Interviewer: Our target is a Streptomyces acyl carrier protein, and the site is a patch of helices and neighbouring loops. The binder is a nanobody, with numbering sequential along each chain.

Target: MSDTTRSADLRDVMGQVLGVDASELADDFGPNQVATWTSLKHLELVVSLEEVYGVSLTQQDVRAMRSVAAVREILAGHGVTA

Starting nanobody: QVQLQESGGGLVQAGGSLRLSCAASGNPFRYGRIGWYRQAPGKEREFVAAIYRFNITNYADSVKGRFTISRDNAKNTVYLQMNSLKPEDTAVYYCASGRGEYWGQGTQVTVSS

A model of the two together, with the target as the first chain:
Amino acid sequence: MSDTTRSADLRDVMGQVLGVDASELADDFGPNQVATWTSLKHLELVVSLEEVYGVSLTQQDVRAMRSVAAVREILAGHGVTA
Amino acid sequence: QVQLQESGGGLVQAGGSLRLSCAASGNPFRYGRIGWYRQAPGKEREFVAAIYRFNITNYADSVKGRFTISRDNAKNTVYLQMNSLKPEDTAVYYCASGRGEYWGQGTQVTVSS
């Protein structure tokens, strides 16, 4: 059985959660660049990343999710290239 | 326990549209997502689209821009809207919970040229 979700584009995932087009999510994009990145949306992003990529994020990971680049590095630390 | 029933398949002309439904009993997101897969004759079953708990979606490259997965929580049903259909979309389409823990029986989609 083929499953093509192995490389789901991080910017697509984040854009869908945050209501932002994926092309606007530069590596330094963070909570200060968009009003929709609220505390509630941050938690939704955590759950979505865990489900899409099959990882379990720590409290330290969650606090460190301050940019697209940071999220990518956190996922890399869990063995995920996004 | 999740039980899944697909419907909405049929014969359609190339360029046409069709909407598939996946009615679930139980929680279809128990295993993190619900998705659509397809299997053409003589080929392996391949991923088409998935929808996750917060309406996050993911699509196979071959269907991006043409297919849309969605859900109706009141009816406990997941949909696959298929537009701009091509003969290569011909397959049996399966709804699945998770990454294949539970499958429906499939619905045939045939796209004629």

Designer: Every structure and binding outcome here is computed rather than measured.

Interviewer: Would swapping the starting design for the R53K, F54H, I56N, R99K variant improve our hit?

Designer: No, a predicted setback. Originally, R53 and R99 form salt bridges with target E51 and D3, while F54 and I56 lie against the helices. The variant has no reliable placement, so no single change takes the blame.

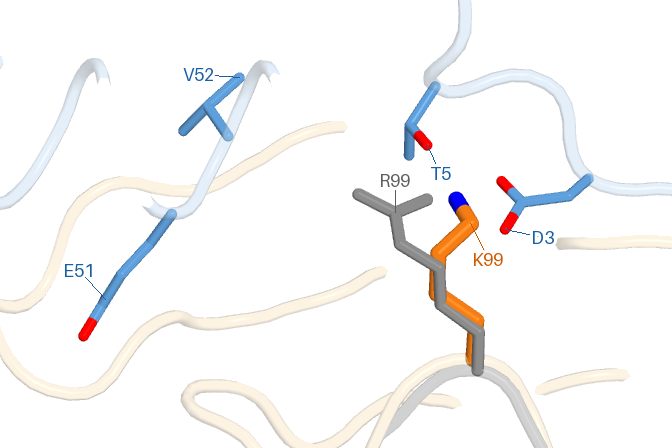
R99K, overlaid on the earlier pose near target D3, T5, E51 and V52, with the old side chain gray, the new orange and target residues blue. These views use one predicted model apiece and draw its polar contacts as dashes; the description keeps to bonds found in a majority of the models.

Interviewer: Is the G32A, R53Y, I56Y, N58L variant worse at binding than the running best?

Designer: Yes, it is predicted to be worse. G32 and N58 only graze the target, whereas the tyrosines replace a salt bridge to target E51 and packing against target Q16 and V17. They may be too bulky, but the variant's position is uncertain.

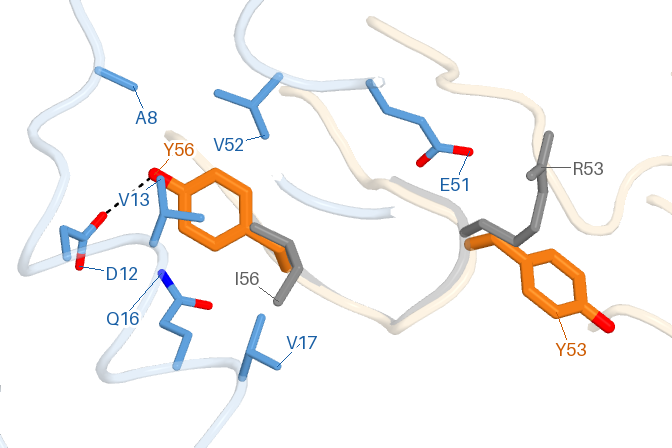
I56Y and R53Y near target Q16, V17 and E51.

Interviewer: Is R33Q an upgrade?

Designer: Yes, a predicted upgrade, and it carries forward. This CDR1 residue trades a salt bridge with target D3 and a hydrogen bond to target T5 for a light touch on target E51. Meanwhile, binder R53 gains a backbone hydrogen bond to E51, so the smaller glutamine may let CDR2 settle better.

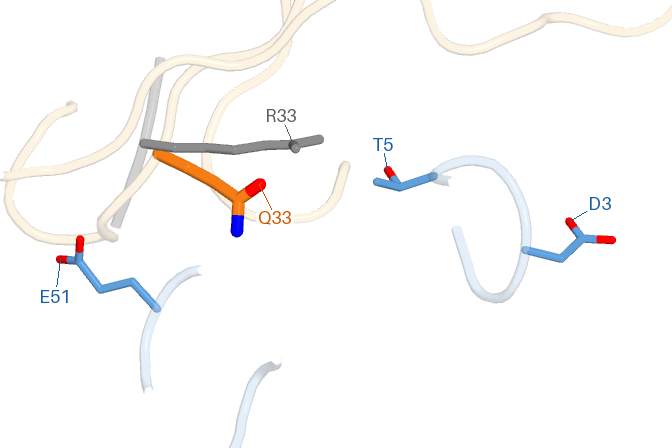
R33Q near target D3, T5 and E51.

Interviewer: How does R53T compare with the running best in affinity?

Designer: It outperforms it in the prediction and is kept. This CDR2 position retains its backbone hydrogen bond to target E51 and exchanges packing for another hydrogen bond there. Threonine's hydroxyl, held close to the backbone, seems well placed for that glutamate.

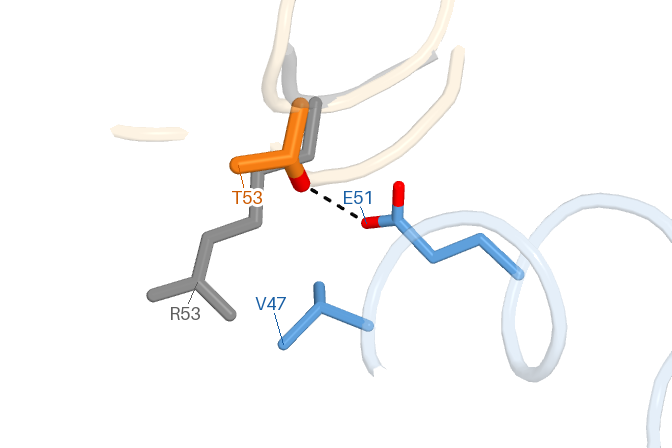
R53T near target V47 and E51.

Interviewer: What is the expected effect of G98S on binding?

Designer: Essentially none is expected, so the running best stays. Neither residue at this CDR3 position keeps steady contact with the target, although the binder shifts.

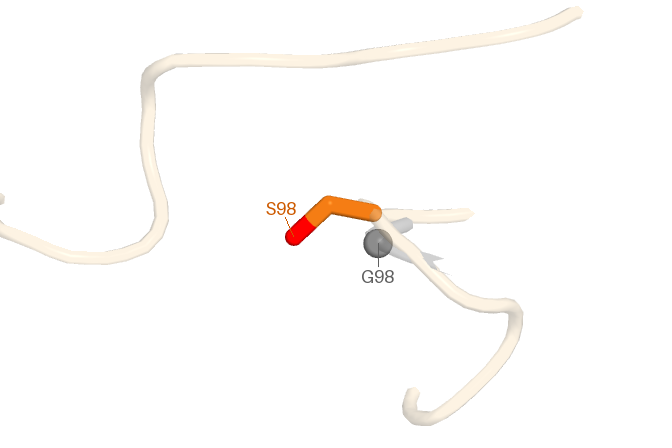
G98S, with no target residue close enough to draw.

Interviewer: Would swapping the running best for I56T improve our hit?

Designer: No, a modelled setback. In CDR2, I56 rests against target Q16 and V17, while threonine keeps only Q16. Its hydroxyl probably suits this partly hydrophobic patch less well.

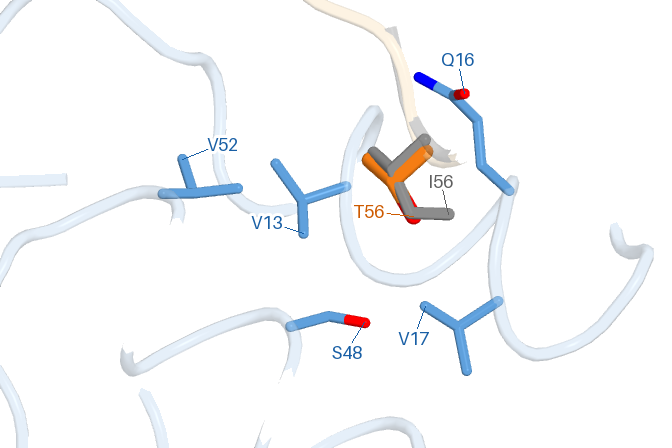
I56T near target V13, Q16 and V17.

Interviewer: Is F54E worse at binding than the running best?

Designer: Yes, it is predicted to be far worse. The F54 ring in CDR2 lies against target E44 and V47, and with glutamate no dependable arrangement emerges. Losing the ring and placing a negative charge beside E44 are both likely costs.

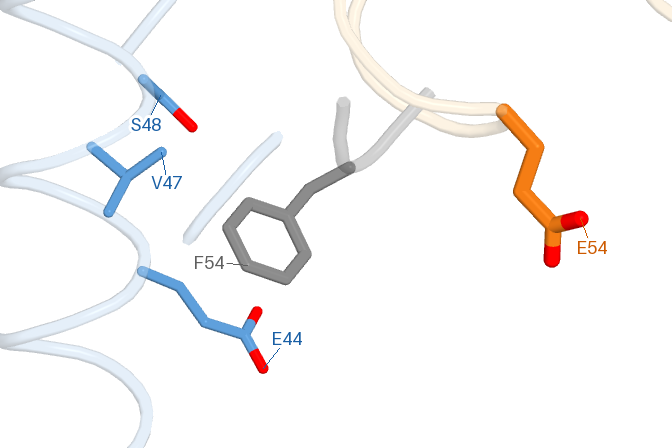
F54E, overlaid on the earlier pose near target E44, V47 and S48.

Interviewer: This round combines G32K, Q33N, T57N and R99H. Is that an upgrade?

Designer: No, a predicted downgrade. Position 32 still grazes target E51, and 57 keeps its backbone hydrogen bond to target Q16. But Q33, by now hydrogen-bonded to the backbone of target E51, gives way to simple packing, and R99's contact with target G54 loosens with histidine. Either loss could contribute.

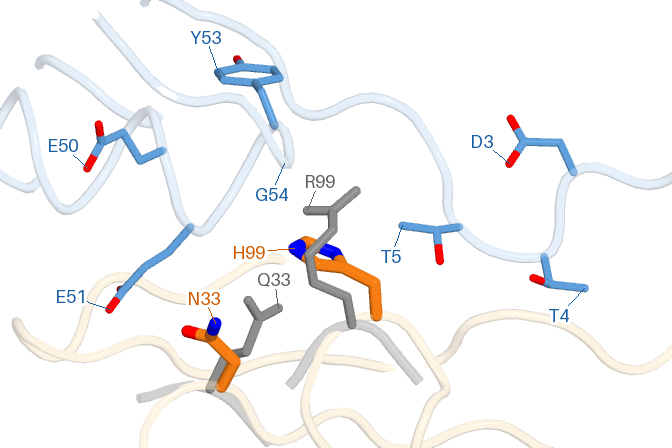
R99H and Q33N near target E51 and G54.

Interviewer: How does the Y52D, T53R, F54I, N58Y variant compare in affinity?

Designer: It falls far short of the running best in the prediction. These changes replace much of CDR2's contact surface, including Y52 against target E51 and V52, and the variant cannot be placed confidently. Aspartate may repel E51, but its effect isn't isolated.

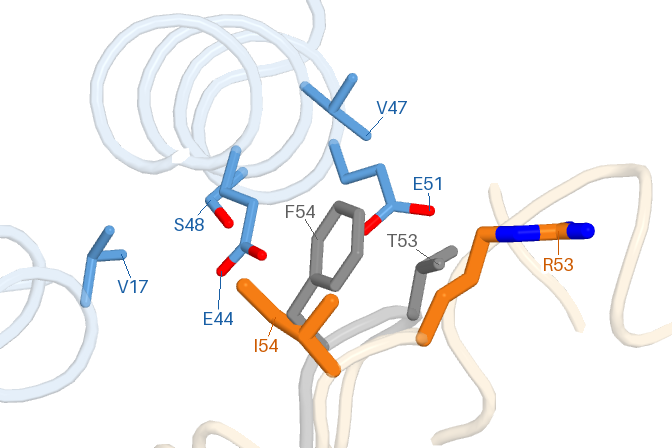
F54I and T53R, overlaid on the earlier pose near target E44, V47 and E51.

Interviewer: What is the expected effect of Q33N alone?

Designer: Binding is expected to stay about the same, and Q33 remains. The shorter asparagine loses the hydrogen bond to the backbone of target E51 and merely brushes that residue. That bond therefore seems dispensable, and Q33N alone probably doesn't explain the earlier combined downgrade.

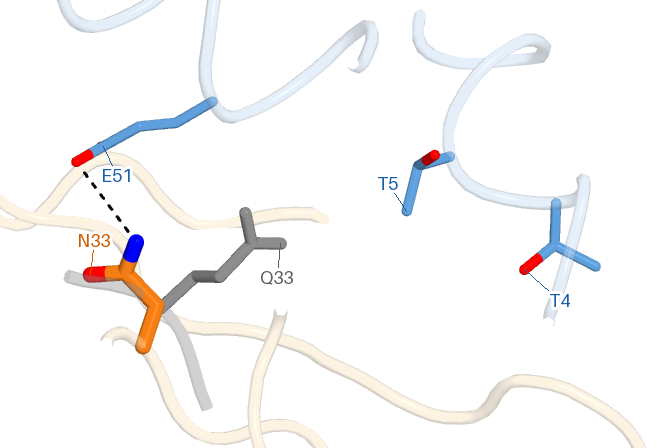
Q33N near target T4, T5 and E51.

Interviewer: Would adopting T53K, F54K, I56H and T57K improve our hit?

Designer: No, a large predicted setback. CDR2 loses its hydroxyl beside target E51 and hydrophobic side chains against target V47 and V17, and no convincing placement results. Positive charge apparently cannot substitute for fit, even near glutamates.

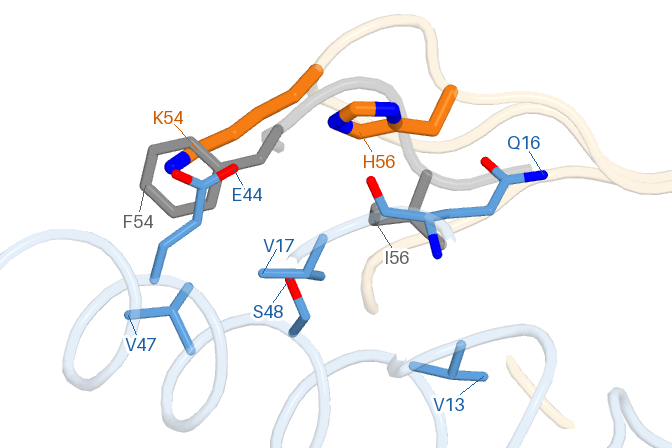
I56H and F54K near target Q16, V17, E44 and V47.

Interviewer: Is F54L worse at binding than the running best?

Designer: Yes, it is computed to be worse. Leucine still meets target E44 and V47, so the contacts alone don't explain it. A broad, flat ring may cover that surface better.

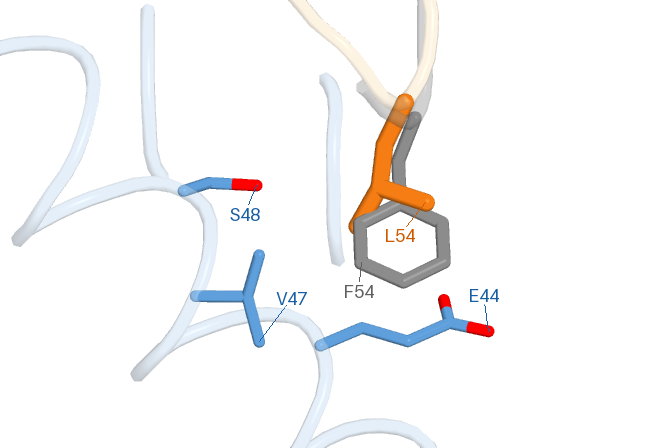
F54L near target E44, V47 and S48.

Interviewer: Is the combination of I56V, N58T, G98S and E101K an upgrade?

Designer: Yes, a predicted upgrade, and all four carry forward. Position 56 keeps target Q16 and trades target V17 for V13, while 58 moves from target A8 to V52. Valine is threonine's size but nonpolar, which fits the I56T setback. Positions 98 and 101 have no steady contact before or after, so the CDR2 changes are likelier contributors, though neither is tested alone.

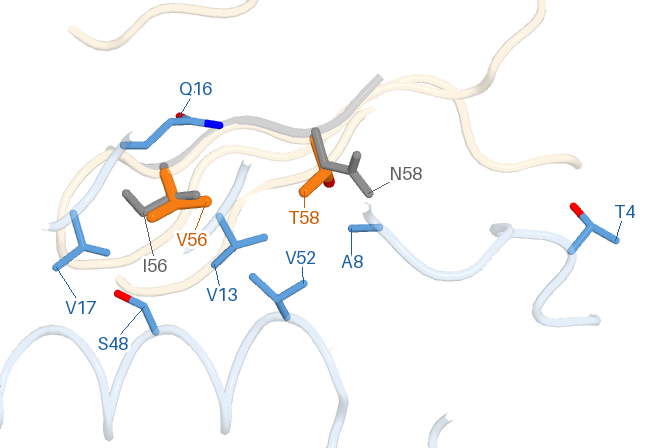
I56V and N58T near target A8, V13, Q16, V17 and V52.

Interviewer: How does Y52R compare with the running best in affinity?

Designer: It is predicted to fall far short. Tyrosine lies across target E51 and V52, and arginine leaves the binder without a reliable position. The ring's packing seems to matter more than a possible salt bridge.

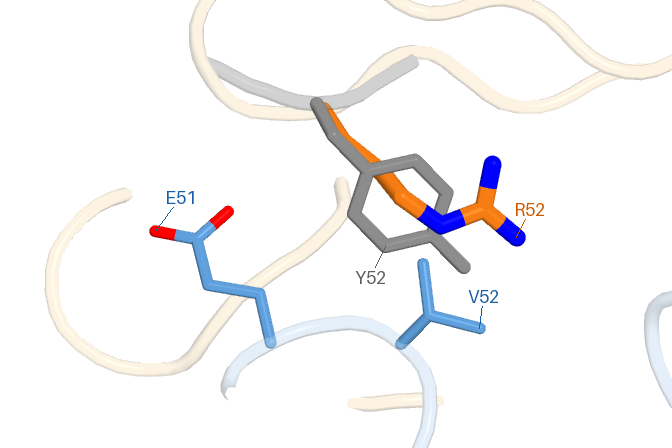
Y52R near target E51 and V52.

Interviewer: What is the expected effect of a round with F54I, N55D, Y59F and R99K?

Designer: It is expected to diminish binding. I54 keeps target E44 but loses V47, the binder shifts, and its V56 loses target V13. Position 55 still brushes target Q16, 59 still lacks steady contact, and 99 loses its faint touch on target G54. Given F54L, the missing ring is a plausible cause, but it isn't isolated here.

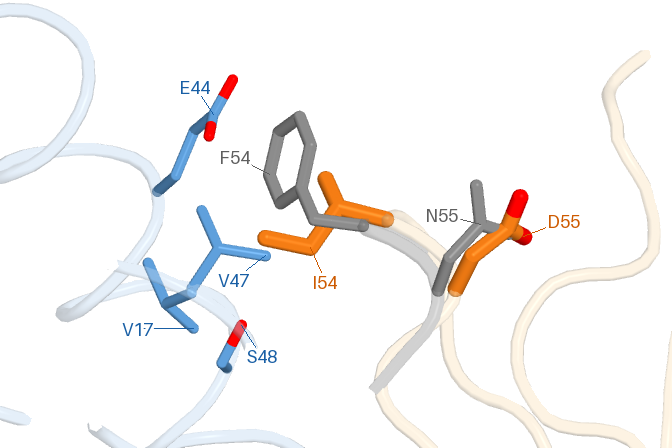
F54I and N55D near target V17, E44, V47 and S48.

Interviewer: Would swapping the running best for T57V improve our hit?

Designer: No, it's predicted to be a lateral change, so T57 stays. Valine loses the side-chain hydrogen bond to target Q16 but keeps the backbone one, suggesting the hydroxyl adds little.

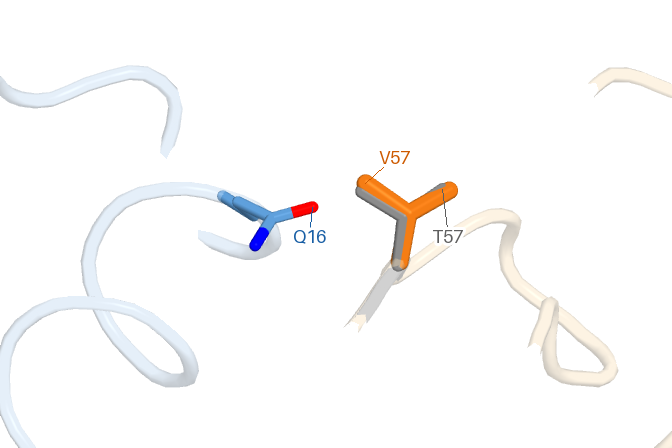
T57V near target Q16.

Interviewer: Which design is best overall?

Designer: The one carrying R33Q, R53T, I56V, N58T, G98S and E101K. It is predicted to bind far better than the start, with a confidently modelled interface.

Its sequence: QVQLQESGGGLVQAGGSLRLSCAASGNPFRYGQIGWYRQAPGKEREFVAAIYTFNVTTYADSVKGRFTISRDNAKNTVYLQMNSLKPEDTAVYYCASSRGKYWGQGTQVTVSS

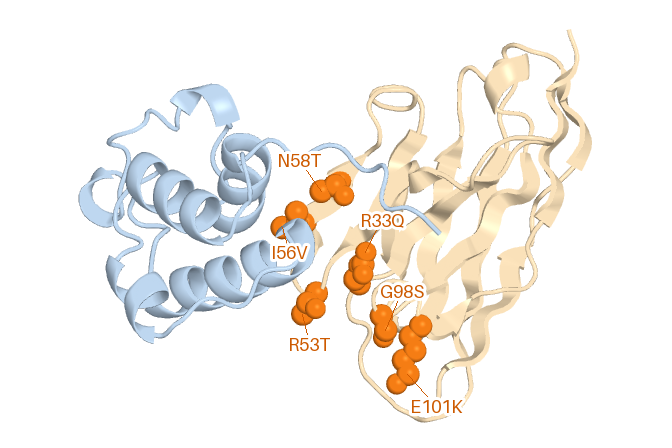
The final complex, with the target pale blue, the binder pale orange and side chains that differ from the start as orange spheres.

Interviewer: What does this target want from a binder?

Designer: The predictions favor an interface carried by CDR2, with framework Y37 also resting against target M1. They favor aromatic rings at binder 52 and 54: tyrosine against target E51 and V52, and phenylalanine against target E44 and V47. Threonine suits 53, hydrogen-bonding to target E51, and a neutral amide suits 33 better than arginine. Position 56 prefers a nonpolar side chain, with V56 and T58 supported as part of a group, while 57 seems to need mainly its backbone bond to target Q16.

They argue against replacing either ring, even with leucine at 54, and against making 56 polar. Above all, they disfavor charged residues at 52 or 54, however inviting the target's nearby glutamates make a positive charge look.